# Tuning a helical minibinder against a Streptomyces TIGR04222 protein

The target is a TIGR04222 domain-containing membrane protein from Streptomyces, and the sequence used here may represent a single domain of it. The binding site is an arginine-rich surface assembled from strands, loops and helices.

Target sequence: MGGTTRVPAEPHALALLRGGPRAAVVAAVLDLHLRGTVRAGRPGTMRTSGRTSGAPLPALTKAVHASLYRPAGLRQLLERRPVREALGTLRGDLAGAGLLRSFPPGRTRAGRRALRDLRARHPLPAAPDGLSAGDRVLLVALHGDRALTLLAPRFAREAGLTGRGGTTERELRGSWDRGGGGGGFTCGTV

The binder is a 66-residue miniprotein, with two helices joined by a loop.

Starting binder sequence: SEIEEAKKELEYWDEKLFQLFLRVQASESGKMSPEQEKEYDYLDEKDHKAENKLEKLQAEERRRNQ

The predicted pose of the binder on its target:
Amino acid sequence: MGGTTRVPAEPHALALLRGGPRAAVVAAVLDLHLRGTVRAGRPGTMRTSGRTSGAPLPALTKAVHASLYRPAGLRQLLERRPVREALGTLRGDLAGAGLLRSFPPGRTRAGRRALRDLRARHPLPAAPDGLSAGDRVLLVALHGDRALTLLAPRFAREAGLTGRGGTTERELRGSWDRGGGGGGFTCGTV
Amino acid sequence: SEIEEAKKELEYWDEKLFQLFLRVQASESGKMSPEQEKEYDYLDEKDHKAENKLEKLQAEERRRNQ
């Protein structure tokens, strides 16, 4: 119990730790897409394909699916209240696990170590053959756009999920500076 | 005002999409039928146009205020 840092097993939590709210939502959307319940809509948007199957979804993933009752691009999706609230809760969980801190905002030493170790144990393969859906989501969570382009290139392109700049740590820091879950922060990028 | 009217129009189409979502959620299969896919496309088109109208009006208001 004491002195134990819990490293999350859930890909979307690892994505939040690595790249902030946008990264977490991309991982959640990919998870839903591989389950067959989200697909690309109009260029640069996502839409529901139907109900998720019986297994319970993590809270962020559930919020993302419910928010897609109407189509959204990634920026719009990040602004929808259920998604913002679930991200705030998830950020709080990572802080409670000792992986993020509130002041100054950012990853803790334990959070940086956990990510380094996980990325080393889960390198991007040369090809996607034989990877499970869960492995694909994990790799995207740990490696970001490069993994997304390798593992789901058509979906990433059609849904507008790539093209983010190299400011991941700034986005994470900015998100926590404004307080969790609340008003004015926008996680949208073009 | 035009902005408030546009917000109400967008909410109307959002509600229609939400009701379709709920019907699919409650269905035995959980999948949209071909008729529901057509309904979705129609509602999506209306919602998209309403959203664009609202965005245009809001951008015009920002310009007038500065």

On the target, strands supply Arg39, Arg42, Arg47 and Thr48, and a loop runs from Ser49 through Arg51 to Ser53. Helices present His65, Tyr69 and Gln76, with Arg70 and Pro71 in a connecting loop. At the outset, the binder's first helix lies along the target's His65, Tyr69 and Arg70, its loop meets Arg51, and its second helix faces the strand arginines.

Every structure and every effect on binding described here comes from computation, not measurement. Each step makes one or two substitutions in the parent, meaning the best design so far, and is compared with it.

## Step 1: L17D and E45Y

Predicted affinity falls sharply with L17D and E45Y. In the parent, Leu17 on the first helix rests against the target's Arg70, while Glu45 on the second only grazes the target's Arg42. The variant has no reliable modelled pose, so its contacts are unknown.

Putting a short, charged aspartate where leucine offered a nonpolar surface is a plausible cost, even beside an arginine. The tyrosine could also contribute, and neither substitution is kept.

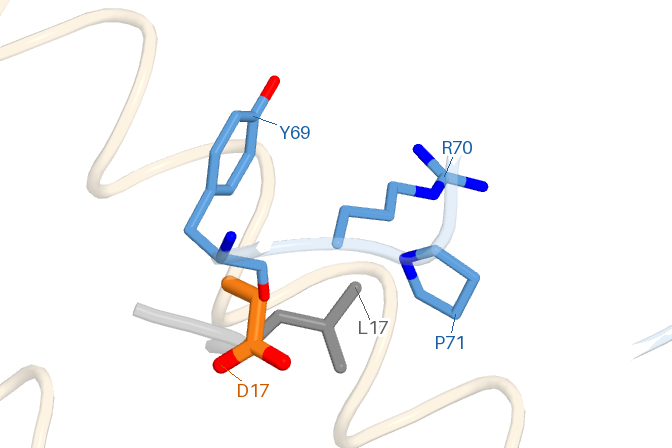
L17D beside target Tyr69, Arg70 and Pro71, with the old side chain in gray, the new one in orange and target residues in blue. Each close-up shows one of several predicted models, with close polar atoms joined by dashes; some don't hold up in repeat predictions, and the text doesn't count them.

## Step 2: F21M and Q25E

Together, F21M and Q25E are computed to be strongly unfavorable. Both sit on the binder's first helix, where Phe21 lies against the target's His65 and Tyr69, and Gln25 leans on the target's Arg51 while hydrogen bonding to it through the binder backbone.

The variant cannot be placed with confidence. Methionine may be a poor stand-in for a flat ring among other rings, and any attraction between glutamate and arginine fails to save the pair. The parent stays.

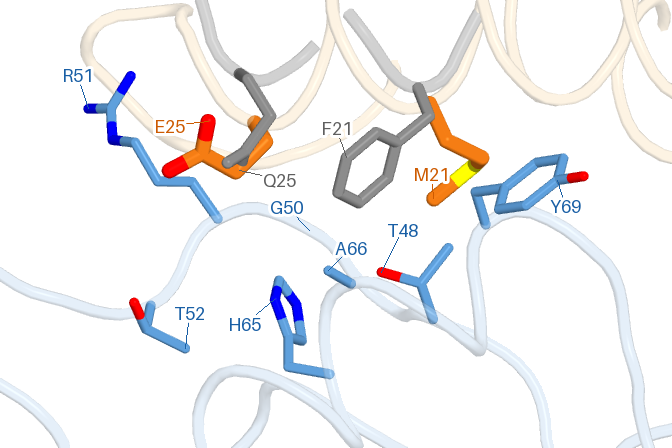
F21M and Q25E overlaid on the parent's pose, near target residues including Arg51, His65 and Tyr69.

## Step 3: F21I and E61D

Combining F21I with E61D brings a large fall in predicted affinity, and both are dropped. The binder's Glu61, far along the second helix, has no lasting contact with the target, so suspicion rests on position 21. Branched isoleucine probably cannot reproduce the ring's fit against the target's His65 and Tyr69, although the substitution is not isolated and no dependable pose emerges.

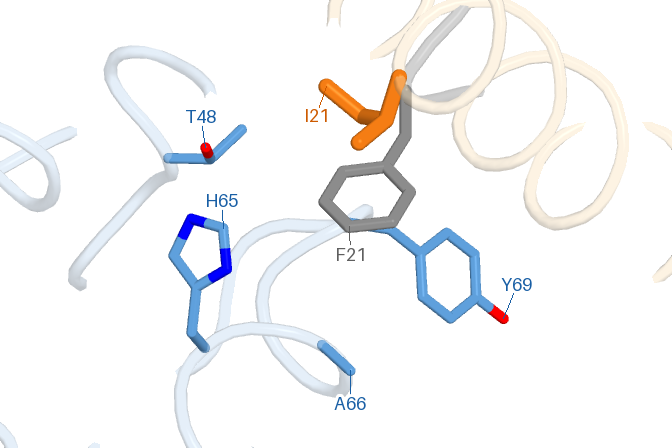
F21I superimposed on the parent's pose, with target Thr48, His65, Ala66 and Tyr69.

## Step 4: E45K

The charge reversal E45K is computed to be unfavorable. The binder's Glu45 makes only glancing contact with the target's Arg42, and the lysine variant's placement is uncertain. Charges act at a distance, however, so a positive side chain could be repelled by this arginine-rich surface even from the edge of the interface. Glutamate remains.

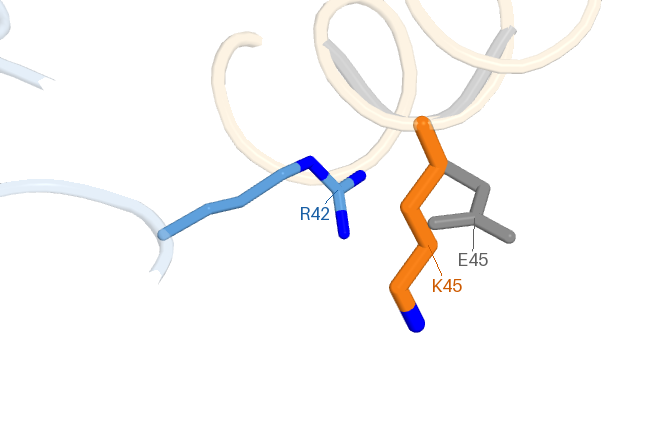
E45K laid onto the parent's pose beside target Arg42.

## Step 5: Q25Y

With Q25Y alone, predicted affinity falls. The parent's Gln25 sits near the end of the first helix, against the target's Arg51. Tyrosine could in principle keep the same backbone hydrogen bond, but its bulky ring may fit poorly beside the target's loop. Without a trustworthy pose, that is only a guess. The parent keeps glutamine.

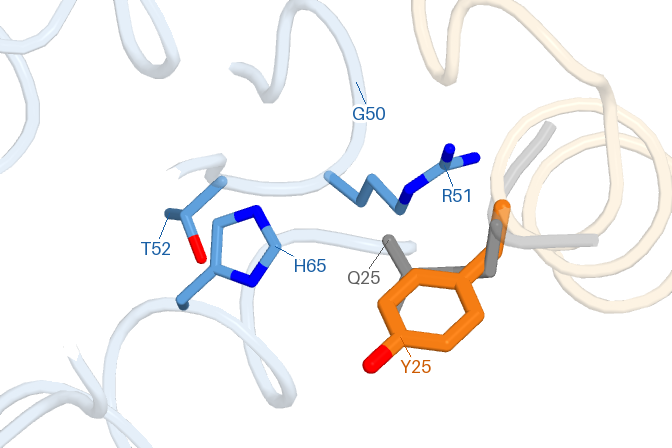
Q25Y with target Gly50, Arg51, Thr52 and His65.

## Step 6: H48W and E51Y

The second-helix pair H48W and E51Y is computed to be unfavorable and is set aside. In the parent, His48 touches the target's Arg42, and Glu51 hydrogen bonds to the target's Gln76. The variant adds bulk and removes a negative charge facing a positive surface. Its binding mode is unresolved, and this step cannot separate the two effects.

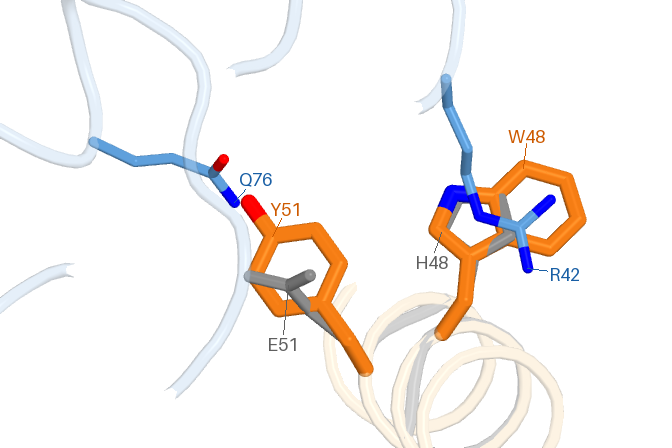
H48W and E51Y overlaid on the parent's pose, with target Arg42 and Gln76.

## Step 7: Y40E and D44E

Predicted affinity falls steeply when Y40E accompanies D44E. On the parent's second helix, Tyr40 lies against the target's Arg47 and Pro71. The binder's Asp44 touches the same proline and forms a salt bridge, a close pairing of opposite charges, with the target's Arg42.

No convincing pose is found for the variant. Glutamate may suit position 40 poorly, or its extra length may misplace the charge at 44. Either way, adding negative charge is no guarantee of success here, and the parent stands.

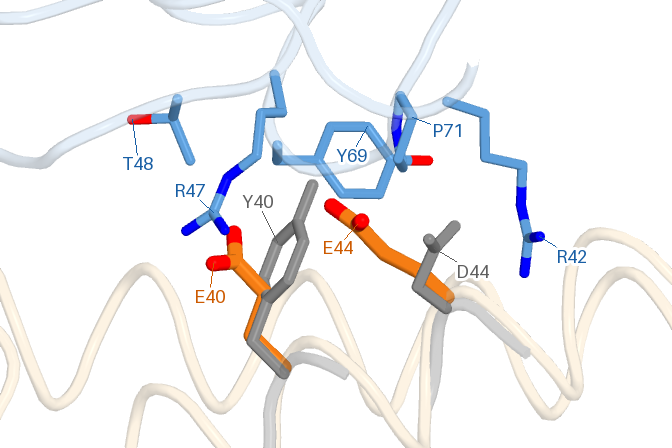
Y40E and D44E placed on the parent's pose, near target residues including Arg42, Arg47 and Pro71.

## Step 8: F21Y

Predicted affinity rises with F21Y. Like phenylalanine, the binder's new tyrosine sits against the target's His65 and Tyr69, but it also reaches Thr48 and Ala66 and forms a hydrogen bond to His65. Elsewhere, the binder's Tyr40 loses touch with the target's Pro71.

The only chemical difference is a hydroxyl group, which appears to add a polar anchor while preserving the ring's fit. The F21Y design becomes the parent.

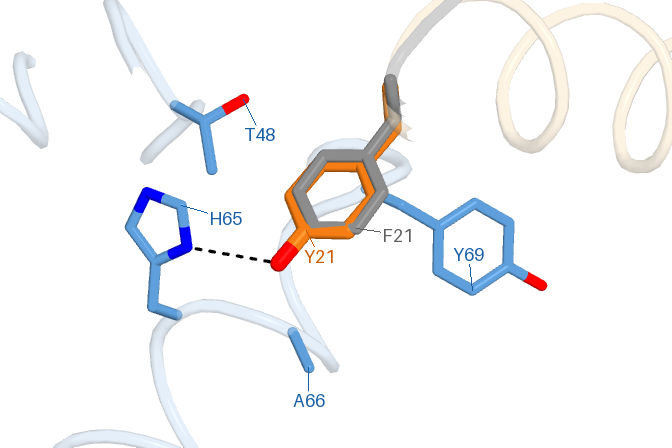
F21Y among target Thr48, His65, Ala66 and Tyr69.

## Step 9: H48W

On its own, H48W leaves predicted affinity about the same. The binder's tryptophan rests on the target's Arg42 just as histidine does, so the larger ring seems to add little. This hints that E51Y was the liability in step 6, though the parent has since changed. Histidine is retained.

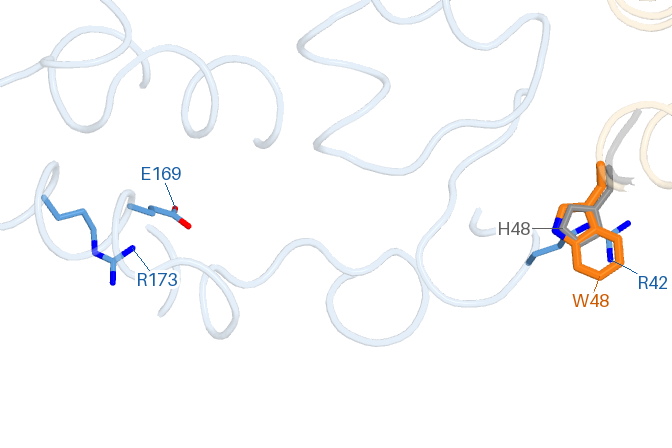
H48W with target Arg42, Glu169 and Arg173.

## Step 10: E28I

The loop substitution E28I is computed to be roughly neutral. Binder residue 28 hydrogen bonds to the target's Arg51 through its backbone both before and after, which probably explains why such a different side chain is tolerated. The backbone bond from the binder's Gln25 to that arginine disappears without evident cost. E28I is not carried forward.

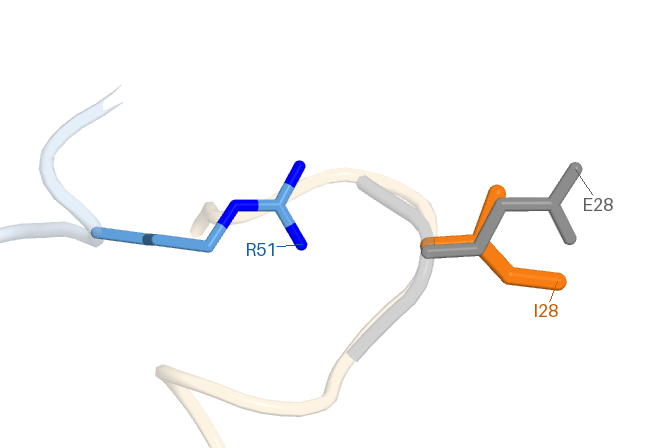
E28I next to target Arg51.

## Step 11: G30K and Y40Q

With G30K and Y40Q, predicted affinity rises sharply. In the binder's loop, Lys30 keeps glycine's backbone-to-backbone hydrogen bond with the target's Arg51. On the second helix, Gln40 still lies against the target's Arg47, as tyrosine did, but now hydrogen bonds to it and to the target's Thr48, including that residue's backbone.

The pose also shifts. The binder's Leu17 gains contact with target Pro71, its Val24 meets target Arg51, and its Gln25 bonds to the backbone of target Thr52. The binder gives up Gln25's backbone bond to target Arg51, along with a salt bridge that Glu45 makes to target Arg42 in the parent.

Glutamine's amide can both donate and accept hydrogen bonds, which may suit this strand better than a tyrosine ring or the acceptor-only glutamate of step 7. Yet replacing a flexible glycine could also reshape the loop, so the credit belongs to the pair. Both enter the parent.

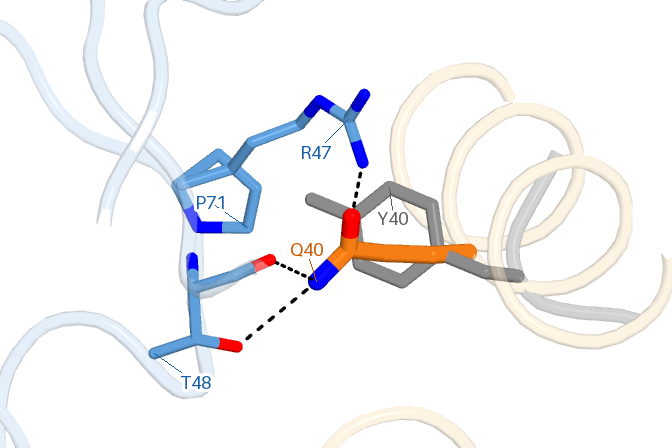
Y40Q with target Arg47, Thr48 and Pro71.

## Step 12: E51Y

By itself, E51Y is computed to be strongly unfavorable. In the current parent, Glu51 forms a salt bridge with the target's Arg70. Tyrosine instead contacts the target's Val190, and the binder's Asp14 also stops packing against that arginine. A new nonpolar contact seems to be poor compensation for the lost charge pair, and glutamate stays.

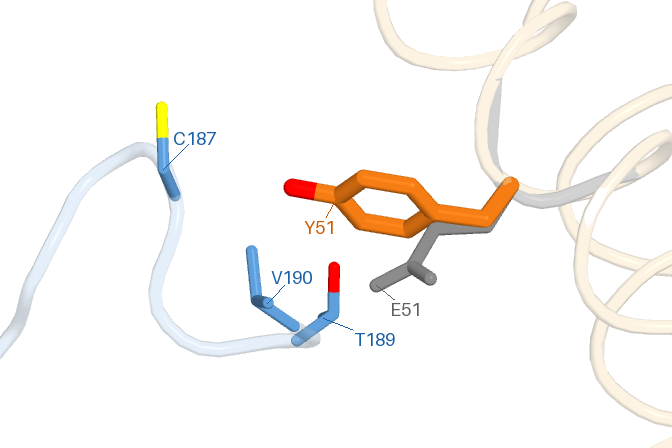
E51Y near target Cys187, Thr189 and Val190, with the parent laid onto the new pose.

## Step 13: D14E and E51Y

Pairing D14E with E51Y makes predicted affinity fall far below the parent's. On the binder's first helix, Glu14 preserves aspartate's packing and salt bridge with the target's Arg70, but the binder's Tyr51 scarcely reaches that residue.

The binder gains a salt bridge from Asp44 to target Arg47 and a hydrogen bond from His48 to target Arg42. It loses Gln25's backbone bond to target Ser53 and Glu37's salt bridge to target Arg39. The longer acid at 14 does not rescue E51Y, and its own effect is unknown. Neither is adopted.

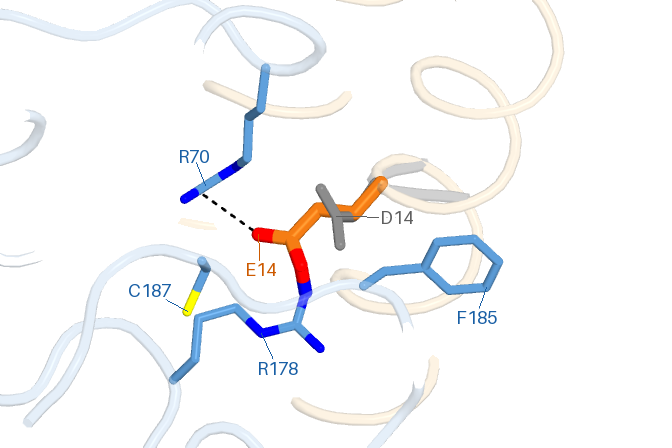
D14E with target Arg70, Arg178, Phe185 and Cys187, with the parent superimposed on the new pose.

## Step 14: L17I

Predicted affinity falls with L17I. The parent's Leu17 now nestles against the target's Tyr69, Arg70 and Pro71. Isoleucine misses the proline, and the binder's Asp14 loses its packing against target Arg70. Leucine and isoleucine have the same atoms but branch at different points, so shape is the likely cause. Leucine remains.

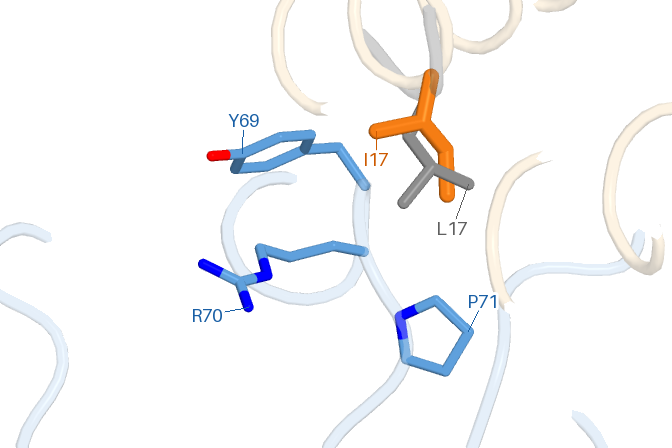
L17I beside target Tyr69, Arg70 and Pro71.

## Step 15: Y21S

Y21S is computed to be highly unfavorable. The parent's tyrosine spans the target's Thr48, His65, Ala66 and Tyr69, whereas serine touches only Tyr69 and makes no hydrogen bond to His65. The binder's Gln25 also loses its backbone bond to target Ser53. A hydroxyl alone appears insufficient without the ring to fill the space and position it, so tyrosine is kept.

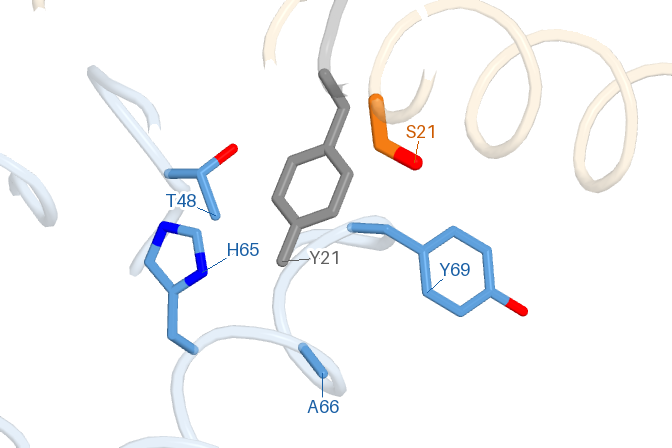
Y21S among target Thr48, His65, Ala66 and Tyr69.

## Step 16: L17F

L17F brings a fall in predicted affinity. Phenylalanine touches the same target residues as leucine, Tyr69, Arg70 and Pro71, so the local contacts do not explain the result. Farther away, the binder loses backbone bonds from Gln25 to target Ser53 and from Met32 to target Ser49, plus Glu37's salt bridge to target Arg39. The larger ring may nudge the rest of the interface out of alignment. The parent is unchanged.

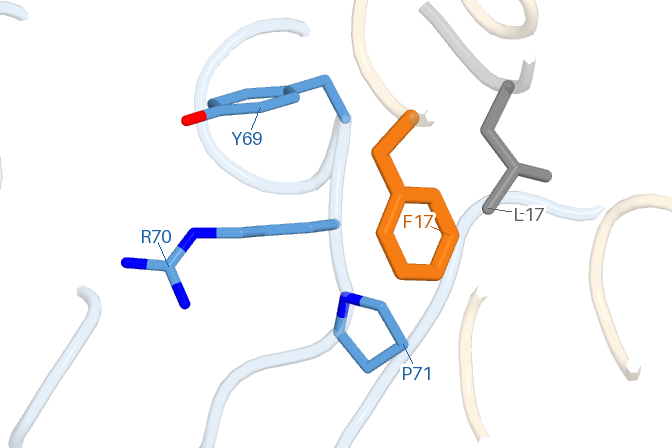
L17F beside target Tyr69, Arg70 and Pro71.

## The resulting design: F21Y, G30K and Y40Q

The best design comes from step 11 and carries F21Y, G30K and Y40Q. Its predicted affinity is far above the starting binder's, and its interface is modelled with confidence.

Final binder sequence: SEIEEAKKELEYWDEKLFQLYLRVQASESKKMSPEQEKEQDYLDEKDHKAENKLEKLQAEERRRNQ

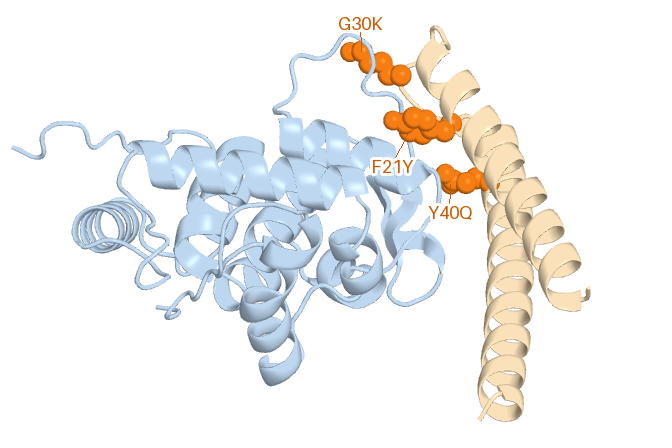
The whole final complex, with the target in pale blue, the binder in pale orange and side chains that differ from the start as orange spheres.

## What this target wants from a binder

On the binder's first helix, the predictions favor tyrosine at 21, offering a ring and a hydrogen bond to the patch around the target's His65 and Tyr69. At 17 they favor leucine, whose size and branching appear to suit the target's Tyr69, Arg70 and Pro71.

The binder's loop holds the target's Ser49 and Arg51 mainly through backbone hydrogen bonds, with the binder's Val24 and Gln25 supporting it from the adjoining helix. Lysine at 30 and glutamine at 40 are favored as a pair, the glutamine bonding to the target's Arg47 and Thr48.

Well-placed acids complete the modelled interface. The binder's Asp14, Asp47 and Glu51 pair with target Arg70, its Glu37 with target Arg39, and its Asp44 with target Arg42. Of these, only Glu51 is probed by a single substitution.

Isoleucine at binder position 28 and tryptophan at 48 are tolerated without predicted gain. The predictions argue against removing the ring at 21, changing leucine's shape at 17, placing tyrosine at 25 or 51, or putting lysine at 45 beside this positively charged surface.